A minibinder against methylmalonyl-CoA mutase

The target was methylmalonyl-CoA mutase from an Actinomycetes bacterium, and the sequence used may represent a single domain of the enzyme. The site was a patch of loops and adjoining helices that combined hydrophobic side chains and glycines with several polar and charged groups.

Target sequence: MPRIVLAKPGLDGHDRGIKVVAMTLRDAGMEVIYLGLRQSVEGILLAAEQENADAVGISVLSGVHMAITSKLLIRRAELKMESIPVFVGGTISRADASELRRLGAADVFPVGTHLEDLARRVKIVISDRELALP

Starting minibinder, 91 residues: MLWEVLREMVKFQGESGARETLQLSEEQLDEVLETFFFFVEEDPDVAPPSVREFLKDPKNREEFRKAYKELVKFGREHGVEEMLRKVEENQ

In silico complex, binder last:
Amino acid sequence: MPRIVLAKPGLDGHDRGIKVVAMTLRDAGMEVIYLGLRQSVEGILLAAEQENADAVGISVLSGVHMAITSKLLIRRAELKMESIPVFVGGTISRADASELRRLGAADVFPVGTHLEDLARRVKIVISDRELALP
Amino acid sequence: MLWEVLREMVKFQGESGARETLQLSEEQLDEVLETFFFFVEEDPDVAPPSVREFLKDPKNREEFRKAYKELVKFGREHGVEEMLRKVEENQ
Repeated sequence: MPRIVLAKPGLDGHDRGIKVVAMTLRDAGMEVIYLGLRQSVEGILLAAEQENADAVGISVLSGVHMAITSKLLIRRAELKMESIPVFVGGTISRADASELRRLGAADVFPVGTHLEDLARRVKIVISDRELALP
Repeated sequence: MLWEVLREMVKFQGESGARETLQLSEEQLDEVLETFFFFVEEDPDVAPPSVREFLKDPKNREEFRKAYKELVKFGREHGVEEMLRKVEENQ
């Protein structure tokens, strides 16, 4: 059963969307550890390590989305945790989504992404990673 | 001091983040501001100690909030490039 850590870094009072994502992933057969709001980059990665998560998902605010995601990806590399795919959701332009993938995000899910497509794509990434491991 | 904090905020957001900010509602701007305050407190690399200390005072956070919203208003009128230059050129 794949395990994903979900978090909303920073102070965003609107967590309904990420809770729906959590429910969708659970319905798709995943174990979801939702850390909630006000998560630091360090805290998210520490939780992922402690829980032996197969993936990390974050929901980010427009206006700070590139900053927060870049910090997470850089810190992931510093901690040698690149084997753990990072998924990013939020209000994100097509151009910024492309840049985030170039920087190392496994996939990006702008607001409006169909939830079954999101779940399928997350599972594919985790499954492909398991098949590629020696 | 307010200009130094504004520079750190814009540096934190990057050009793409600053540009997206021009499209945000007042409520969304408040959420962006609260996120900045959170990361300034939690991550010593986000801003220098002088900015972090300044932002510990709620009165200073409120003055900064007003200043940032005026900067965003300027950016909406003149474009993100002029907004970035304004931040860099002021002391």

All structures and binding effects described here were computed, and none was measured.

At the start, the binder's first helix laid Phe12 against target Val64 and Ala67, while Gln13 hydrogen bonded to the backbone of target Gly63. Its second helix met target Asp96 and His65 through Ser16 and Glu20. Its third helix ran past the target loops bearing Leu11 and Gln39, and Asp43, just beyond that helix, paired with target Lys71. Each candidate was made from the working design, meaning the best design up to that point, and was compared with it.

The first candidate carried Leu24Gln, in a binder loop where the leucine only grazed target Ser62. Given this replacement, the model expected essentially unaltered binding. The glutamine formed a hydrogen bond to the backbone of Ser62, which may have done no more than repay the cost of taking both groups out of water. The starting sequence remained the working design.

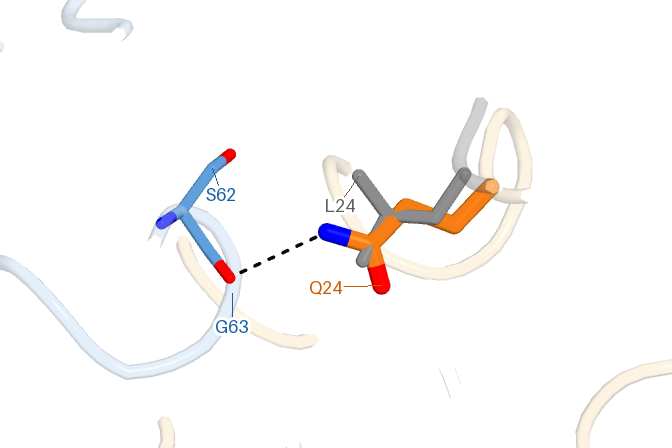
Leu24Gln is shown beside target Ser62 and Gly63, with the old side chain gray, the new one orange and target residues blue, as in all the close-ups. Here and below, any dashes link polar atoms that lie close in one sampled model; the discussion ignores those that don't recur across predictions.

Phe12Trp enlarged the first-helix ring that rested on target Val64 and Ala67. The predicted effect was much stronger binding. Tryptophan kept both contacts and also reached target Ile68, while binder Asp45 gained a salt bridge to target Lys71. The broader indole probably covered this hydrophobic helix face more completely, and the new ion pair may have helped. This became the working design.

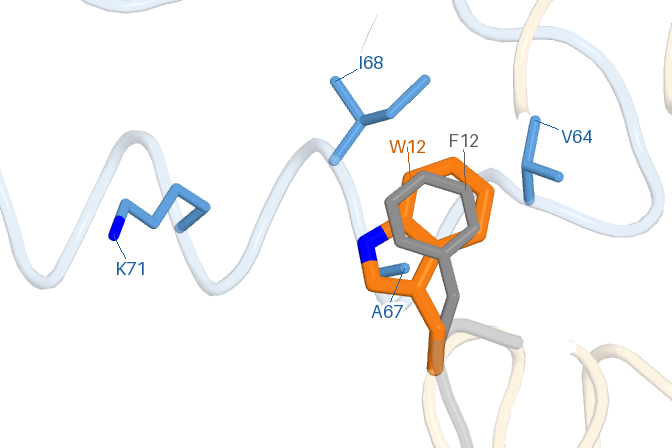
Phe12Trp is shown with target Val64, Ala67, Ile68 and Lys71.

Asp43Glu added a methylene to the binder loop residue that formed a salt bridge with target Lys71. Set against the working design, this variant was computed to be a weaker binder. The glutamate hydrogen bonded to the backbone of target Val41 and no longer paired with the lysine, suggesting that reach mattered here as well as charge. Asp43 stayed.

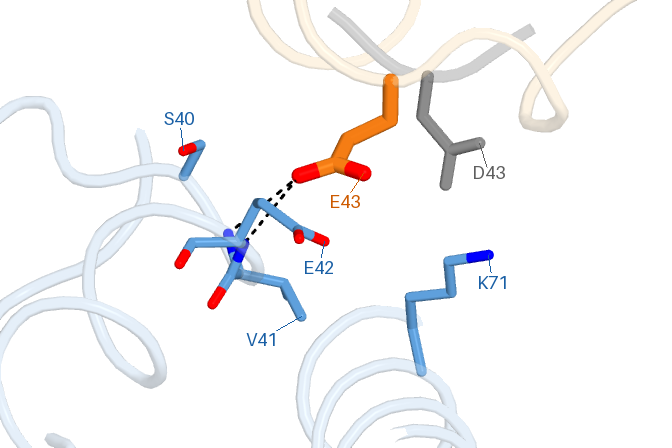
Asp43Glu is shown with target Ser40, Val41, Glu42 and Lys71.

Gln23Lys/Thr35Val changed a second-helix glutamine that had no lasting contact with the target and a third-helix threonine that hydrogen bonded to the backbone of target Leu11. With this pair, the model expected improved binding. Lys23 likewise found no steady partner, while Val35 packed against Leu11 and binder Phe38 lost its contact with that leucine. Valine has nearly the shape of threonine, with a methyl in place of the hydroxyl, and may have suited the hydrophobic neighbour better. The lysine could also have acted through overall charge or helix stability, so neither replacement could be credited alone. Both were carried forward with Trp12.

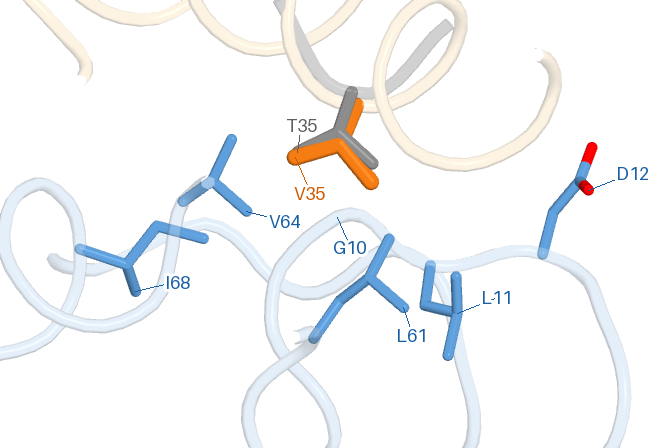
Thr35Val is shown amid target Gly10, Leu11, Leu61, Val64 and Ile68.

In Ser16Arg/Phe39Leu, the second-helix serine had hydrogen bonded to target Asp96, and the third-helix phenylalanine had lain against target Pro9, Gly10 and Ile68. The modelled effect was much weaker binding. Arg16 made a salt bridge with Asp96 and touched target Met66 and Glu99, but Leu39 held only Ile68. Binder Trp12 also lost Ile68, and binder Phe38 lost Gly10. The lost packing may have outweighed the new ion pair, although the bulky arginine could itself have shifted the binder. Neither replacement was kept.

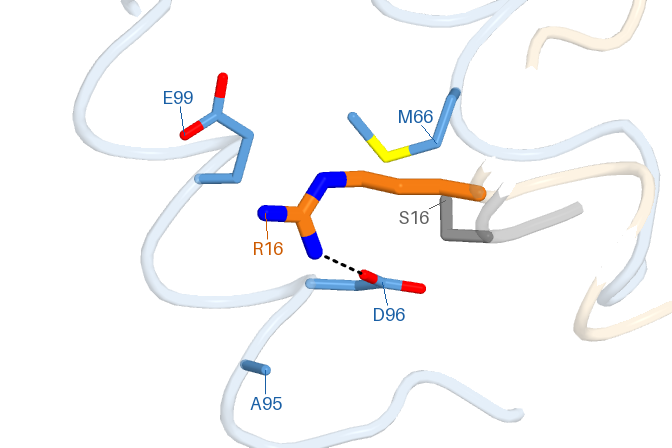
Ser16Arg is shown near target Met66, Ala95, Asp96 and Glu99.

Phe38Asp put a short acid in place of a third-helix ring that covered target Gly10, Arg38, Gln39 and Ser40. Relative to the working design, the variant was a far weaker binder in the prediction. Asp38 formed a salt bridge with target Arg38 but gave up the rest of that surface. Elsewhere on the binder, Val35 traded target Leu11 for Ile68, Trp12 lost Ile68, and Phe39 lost target Pro9. The ring seemed to help seat its neighbours in a way that the charge pair could not, and it was retained.

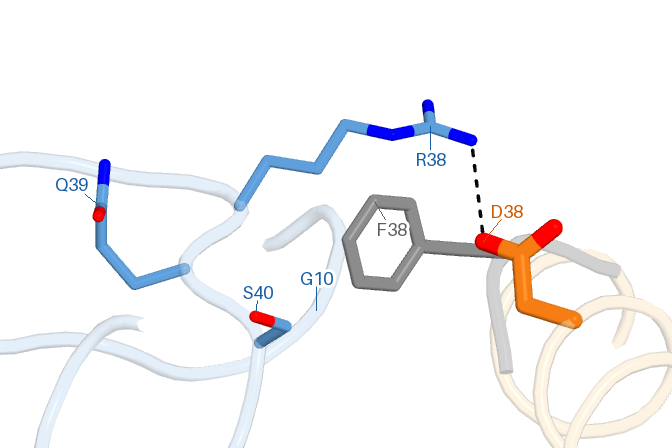
Phe38Asp is shown facing target Gly10, Arg38, Gln39 and Ser40.

Val32Leu lengthened a third-helix side chain that sat against target Leu61. For this replacement, the model expected diminished binding. Leucine kept that contact and added target Gly63 and Val64, but binder Val35 came away from target Leu11. The extra bulk may have propped the helix off the neighbouring loop, so Val32 stayed despite the leucine's wider reach.

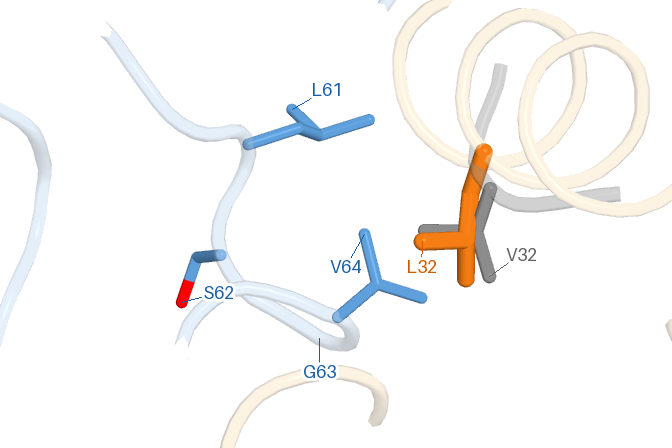
Val32Leu is shown alongside target Leu61, Ser62, Gly63 and Val64.

Glu20Arg/Val35Ile reversed the charge of the second-helix residue lying against target His65 and enlarged the valine on target Leu11. Binding was predicted to become much weaker, and the pair was dropped. The model could not place this variant on the target with confidence, so there were no new contacts to explain the loss or assign it to either replacement.

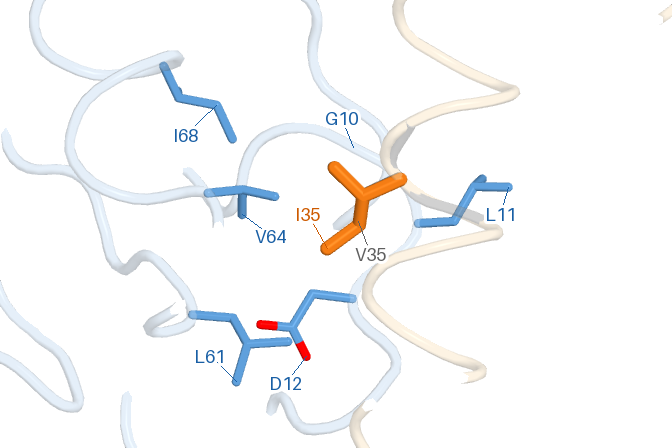
Val35Ile is shown with target Gly10, Leu11, Leu61, Val64 and Ile68.

Glu27Tyr/Phe38His altered two third-helix residues, a glutamate that only brushed target His14 and the ring spanning target Gly10 and the Arg38 to Ser40 loop. Compared with the working design, this was a much poorer binder by computation. Tyr27 settled against His14, while His38 touched target Leu11 in place of the phenylalanine's partners. Binder Val35 lost Leu11, and binder Phe39 lost Gly10. The smaller, more polar imidazole was a plausible cause, though the tyrosine was not tested separately. The working design was unchanged.

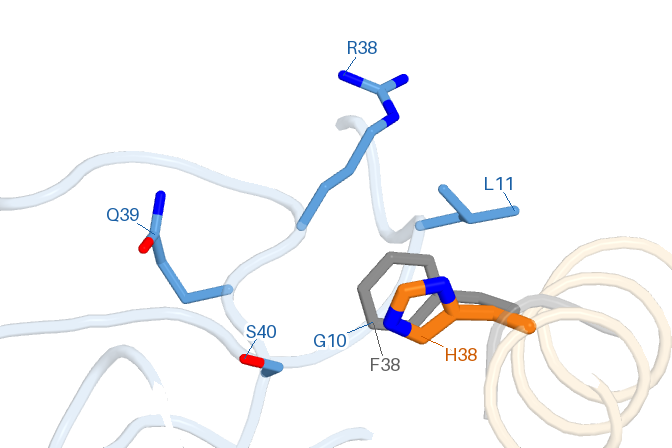
Phe38His is shown with target Gly10, Leu11, Arg38, Gln39 and Ser40.

Asp45Phe exchanged one of the binder loop acids paired with target Lys71 for an aromatic residue. Here the model expected greatly diminished binding. The phenylalanine made no stable contact with the target, so the replacement apparently sacrificed a salt bridge and left a hydrophobic ring with nothing to cover. Asp45 was kept.

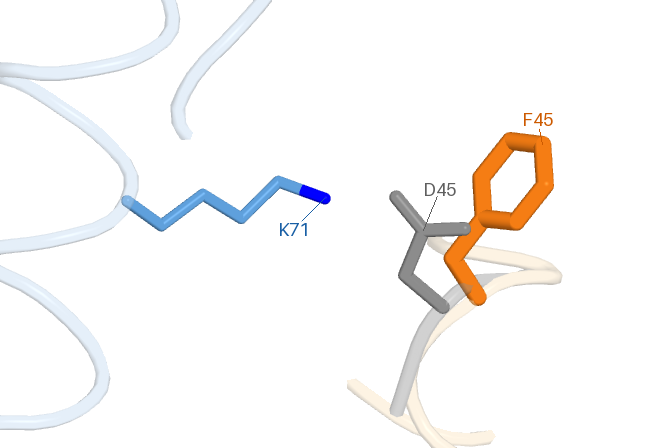
Asp45Phe is shown with target Lys71.

Gly17Asn/Phe38Asp added a side chain where the binder's second helix skimmed target Gly63 and His65, and put an acid in place of the ring over target Gly10 and Arg38 to Ser40. The computed effect was a large weakening of binding, and no reliable bound arrangement emerged. Phe38Asp had been very costly alone, which left the contribution of Asn17 unknown. Neither was adopted.

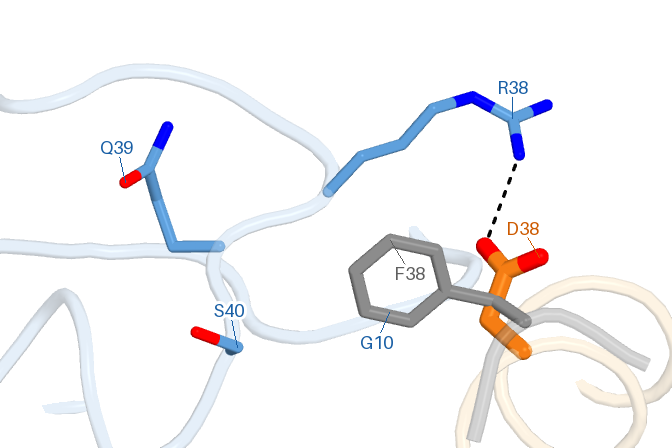
Phe38Asp, from the Gly17Asn/Phe38Asp candidate, is shown with target Gly10, Arg38, Gln39 and Ser40.

Phe38Gln presented a neutral amide to the same target surface, Gly10 and Arg38 to Ser40. Beside the working design, this variant was predicted to bind far more weakly. Glutamine made only glancing contact with Gly10 and Ser40. Binder Val32 and Val35 picked up target Val64, and Val35 also gained target Ile68 while losing Leu11. Binder Trp12 and Phe39 lost target Ile68 and Pro9, respectively. The resemblance to the aspartate variant suggested that loss of the ring mattered more than charge, and Phe38 remained.

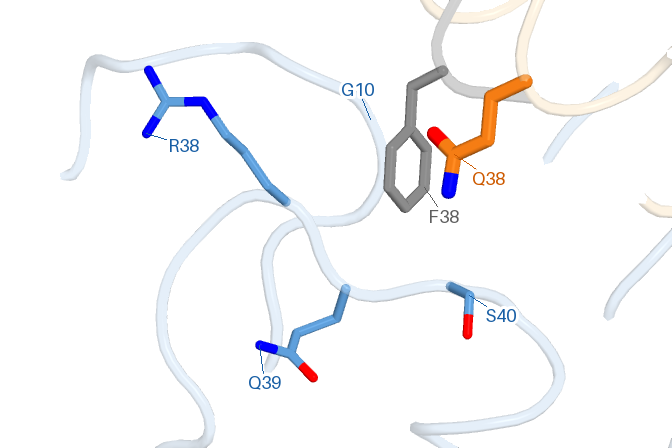
Phe38Gln is shown beside target Gly10, Arg38, Gln39 and Ser40.

Glu20Leu/Asp43Tyr removed two binder acids, one resting on target His65 and the other paired with target Lys71. Given both replacements, the model expected sharply reduced binding, and it found no dependable placement for the binder. Tyrosine could not have preserved the salt bridge, which may account for part of the loss, but the leucine's share was unresolved. The candidate was set aside.

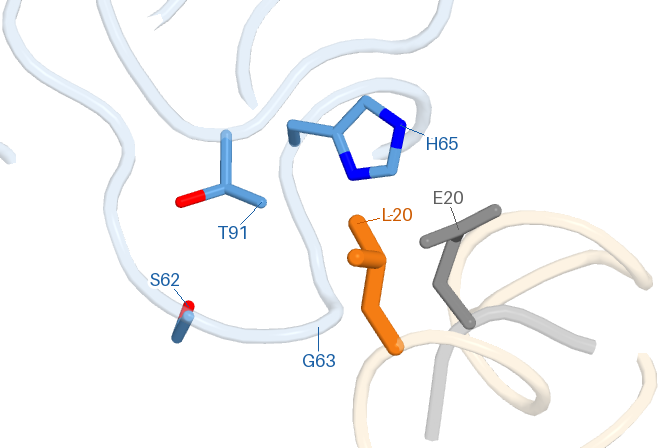
Glu20Leu is shown near target Ser62, Gly63, His65 and Thr91.

Phe38Trp enlarged the binder ring that lay over target Gly10, Arg38, Gln39 and Ser40. The predicted result was that binding became much weaker. Tryptophan retained all those partners and added target Leu11, while binder Val35 lost its hold on that leucine. The contacts alone did not explain so large a drop, but the indole may have been too big to fit without displacing the valine. The working design kept its phenylalanine.

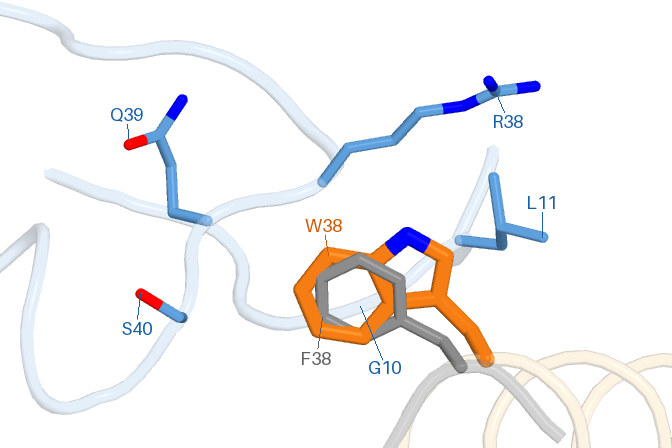
Phe38Trp is shown among target Gly10, Leu11, Arg38, Gln39 and Ser40.

Phe38Leu substituted a branched aliphatic side chain for that same ring on target Gly10 and Arg38 to Ser40. Against the working design, it was modelled as a far weaker binder and was not kept. Leucine reached only target Arg38. Binder Phe39 gained target Val41 and lost Gly10, while binder Trp12 and Val35 lost target Ile68 and Leu11, respectively. Hydrophobicity alone appeared insufficient, perhaps because a flat ring lies along loop backbone better than a branched chain does.

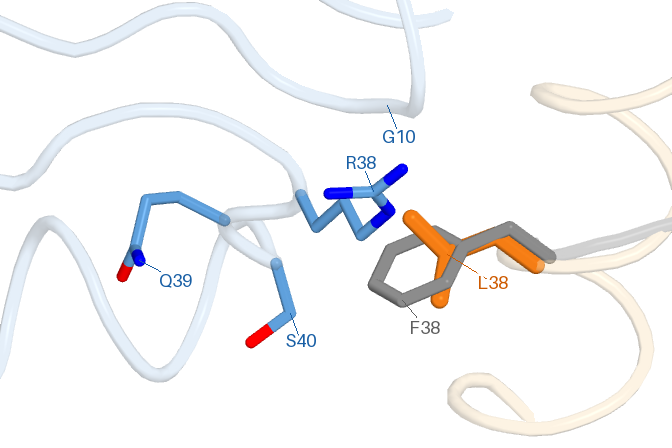
Phe38Leu is shown with target Gly10, Arg38, Gln39 and Ser40.

Val32Lys/Phe38Arg introduced two positive charges on the third helix, where valine had met target Leu61 and phenylalanine had covered target Gly10 and Arg38 to Ser40. With these, the model expected greatly diminished binding, and the position of the binder became uncertain. A charge against Leu61 and another near the target's own Arg38 could both have been unfavorable, though no contacts were available to confirm this. Both were discarded.

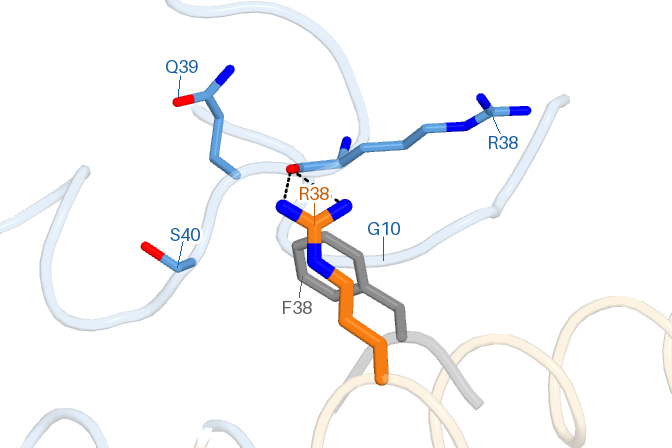
Phe38Arg is shown near target Gly10, Arg38, Gln39 and Ser40.

Glu31Val/Glu42Asp shortened two glutamates of the binder's third helix, the first packed against target Leu11 and the second just touching target Ser40. The computed effect was much weaker binding, again without a trustworthy bound structure. Valine and aspartate both favor helices less than glutamate does, so the helix may have suffered, but the cause remained open. The glutamates stayed.

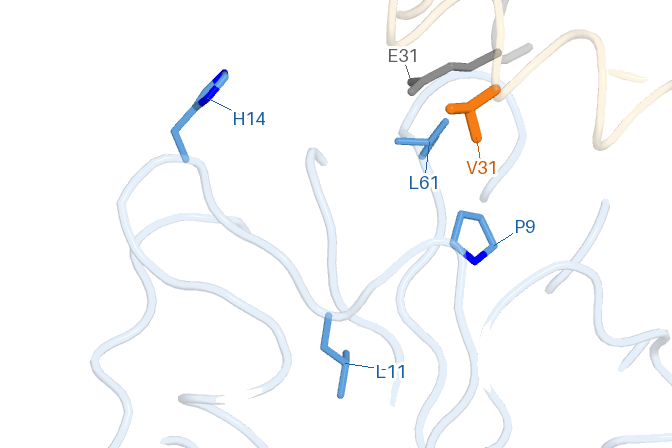
Glu31Val is shown with target Pro9, Leu11, His14 and Leu61.

Trp12Tyr/Glu20Ser replaced the binder's indole on target Val64, Ala67 and Ile68, along with its glutamate on target His65. Set against the working design, this variant was a much weaker predicted binder. Tyrosine reached only Val64 and Ala67, as the original phenylalanine had, and serine merely skimmed target Ser62, Gly63, His65 and Asp96. Binder Val35 gained a contact with Val64. Both smaller side chains gave up packing, so either could have contributed, and neither was carried forward.

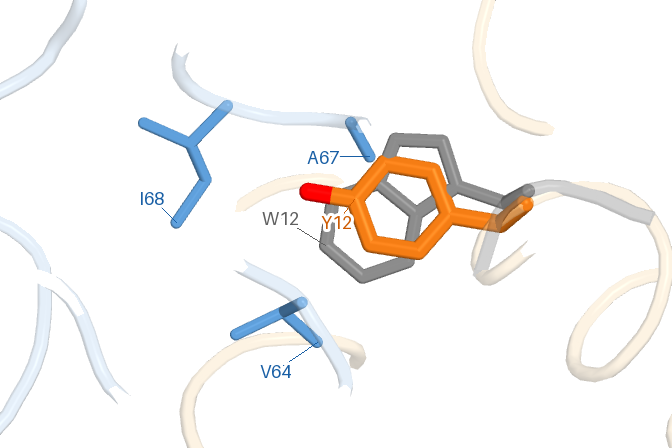
Trp12Tyr is shown against target Val64, Ala67 and Ile68.

Val32Phe/Asp43Leu put a ring at the binder position touching target Leu61 and a hydrophobic residue in place of an acid paired with target Lys71. Given this pair, the model expected far poorer binding and could not settle on how the binder sat. Crowding at position 32 and loss of the salt bridge would both fit the earlier single replacements, although that was only an inference. The pair was not kept.

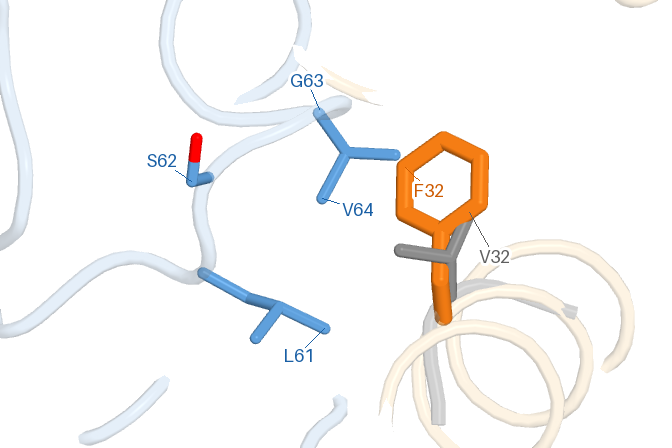
Val32Phe is shown with target Leu61, Ser62, Gly63 and Val64, with the variant laid onto the earlier design's pose.

The best design overall was therefore Phe12Trp/Gln23Lys/Thr35Val. It was predicted to bind far better than the starting minibinder, and its interface was modelled with confidence.

Final sequence: MLWEVLREMVKWQGESGARETLKLSEEQLDEVLEVFFFFVEEDPDVAPPSVREFLKDPKNREEFRKAYKELVKFGREHGVEEMLRKVEENQ

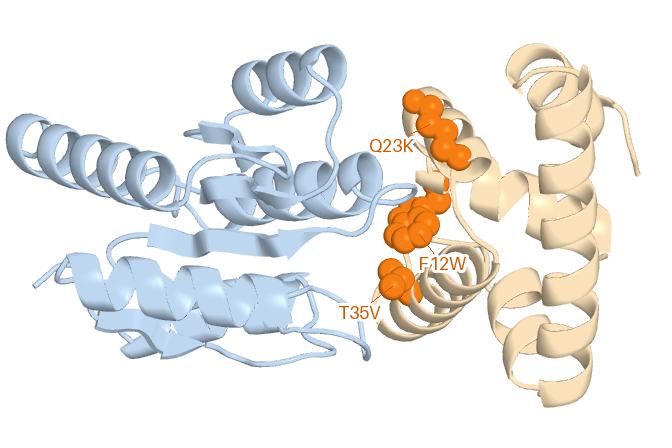
The whole final complex is shown with the target pale blue, the binder pale orange and the side chains that differ from the start as orange spheres.

For this target, the predictions favored closely fitted hydrophobic side chains supported by a few polar contacts. Binder position 12 did best with tryptophan, broad enough to span target Val64, Ala67 and Ile68. Position 38 called for phenylalanine across target Gly10 and Arg38 to Ser40, since aspartate, glutamine, leucine and even tryptophan each caused a large predicted loss on their own. Valine was preferred to leucine at position 32, against target Leu61. Val35 on target Leu11, Phe39 on target Pro9, Gly10 and Ile68, Glu20 on target His65 and Glu31 on Leu11 also belonged to the favored interface, although these positions were only changed in pairs.

Among the polar contacts, the predictions favored aspartates at binder positions 43 and 45, both paired with target Lys71, and the best design retained the hydrogen bonds from Gln13 to the backbone of target Gly63 and from Ser16 to target Asp96. They argued against removing those aspartates, lengthening Asp43, putting charge on the third helix's hydrophobic face, or adding bulk that drew Val35 away from target Leu11. A new contact or salt bridge seldom improved predicted binding when existing packing was lost along with it.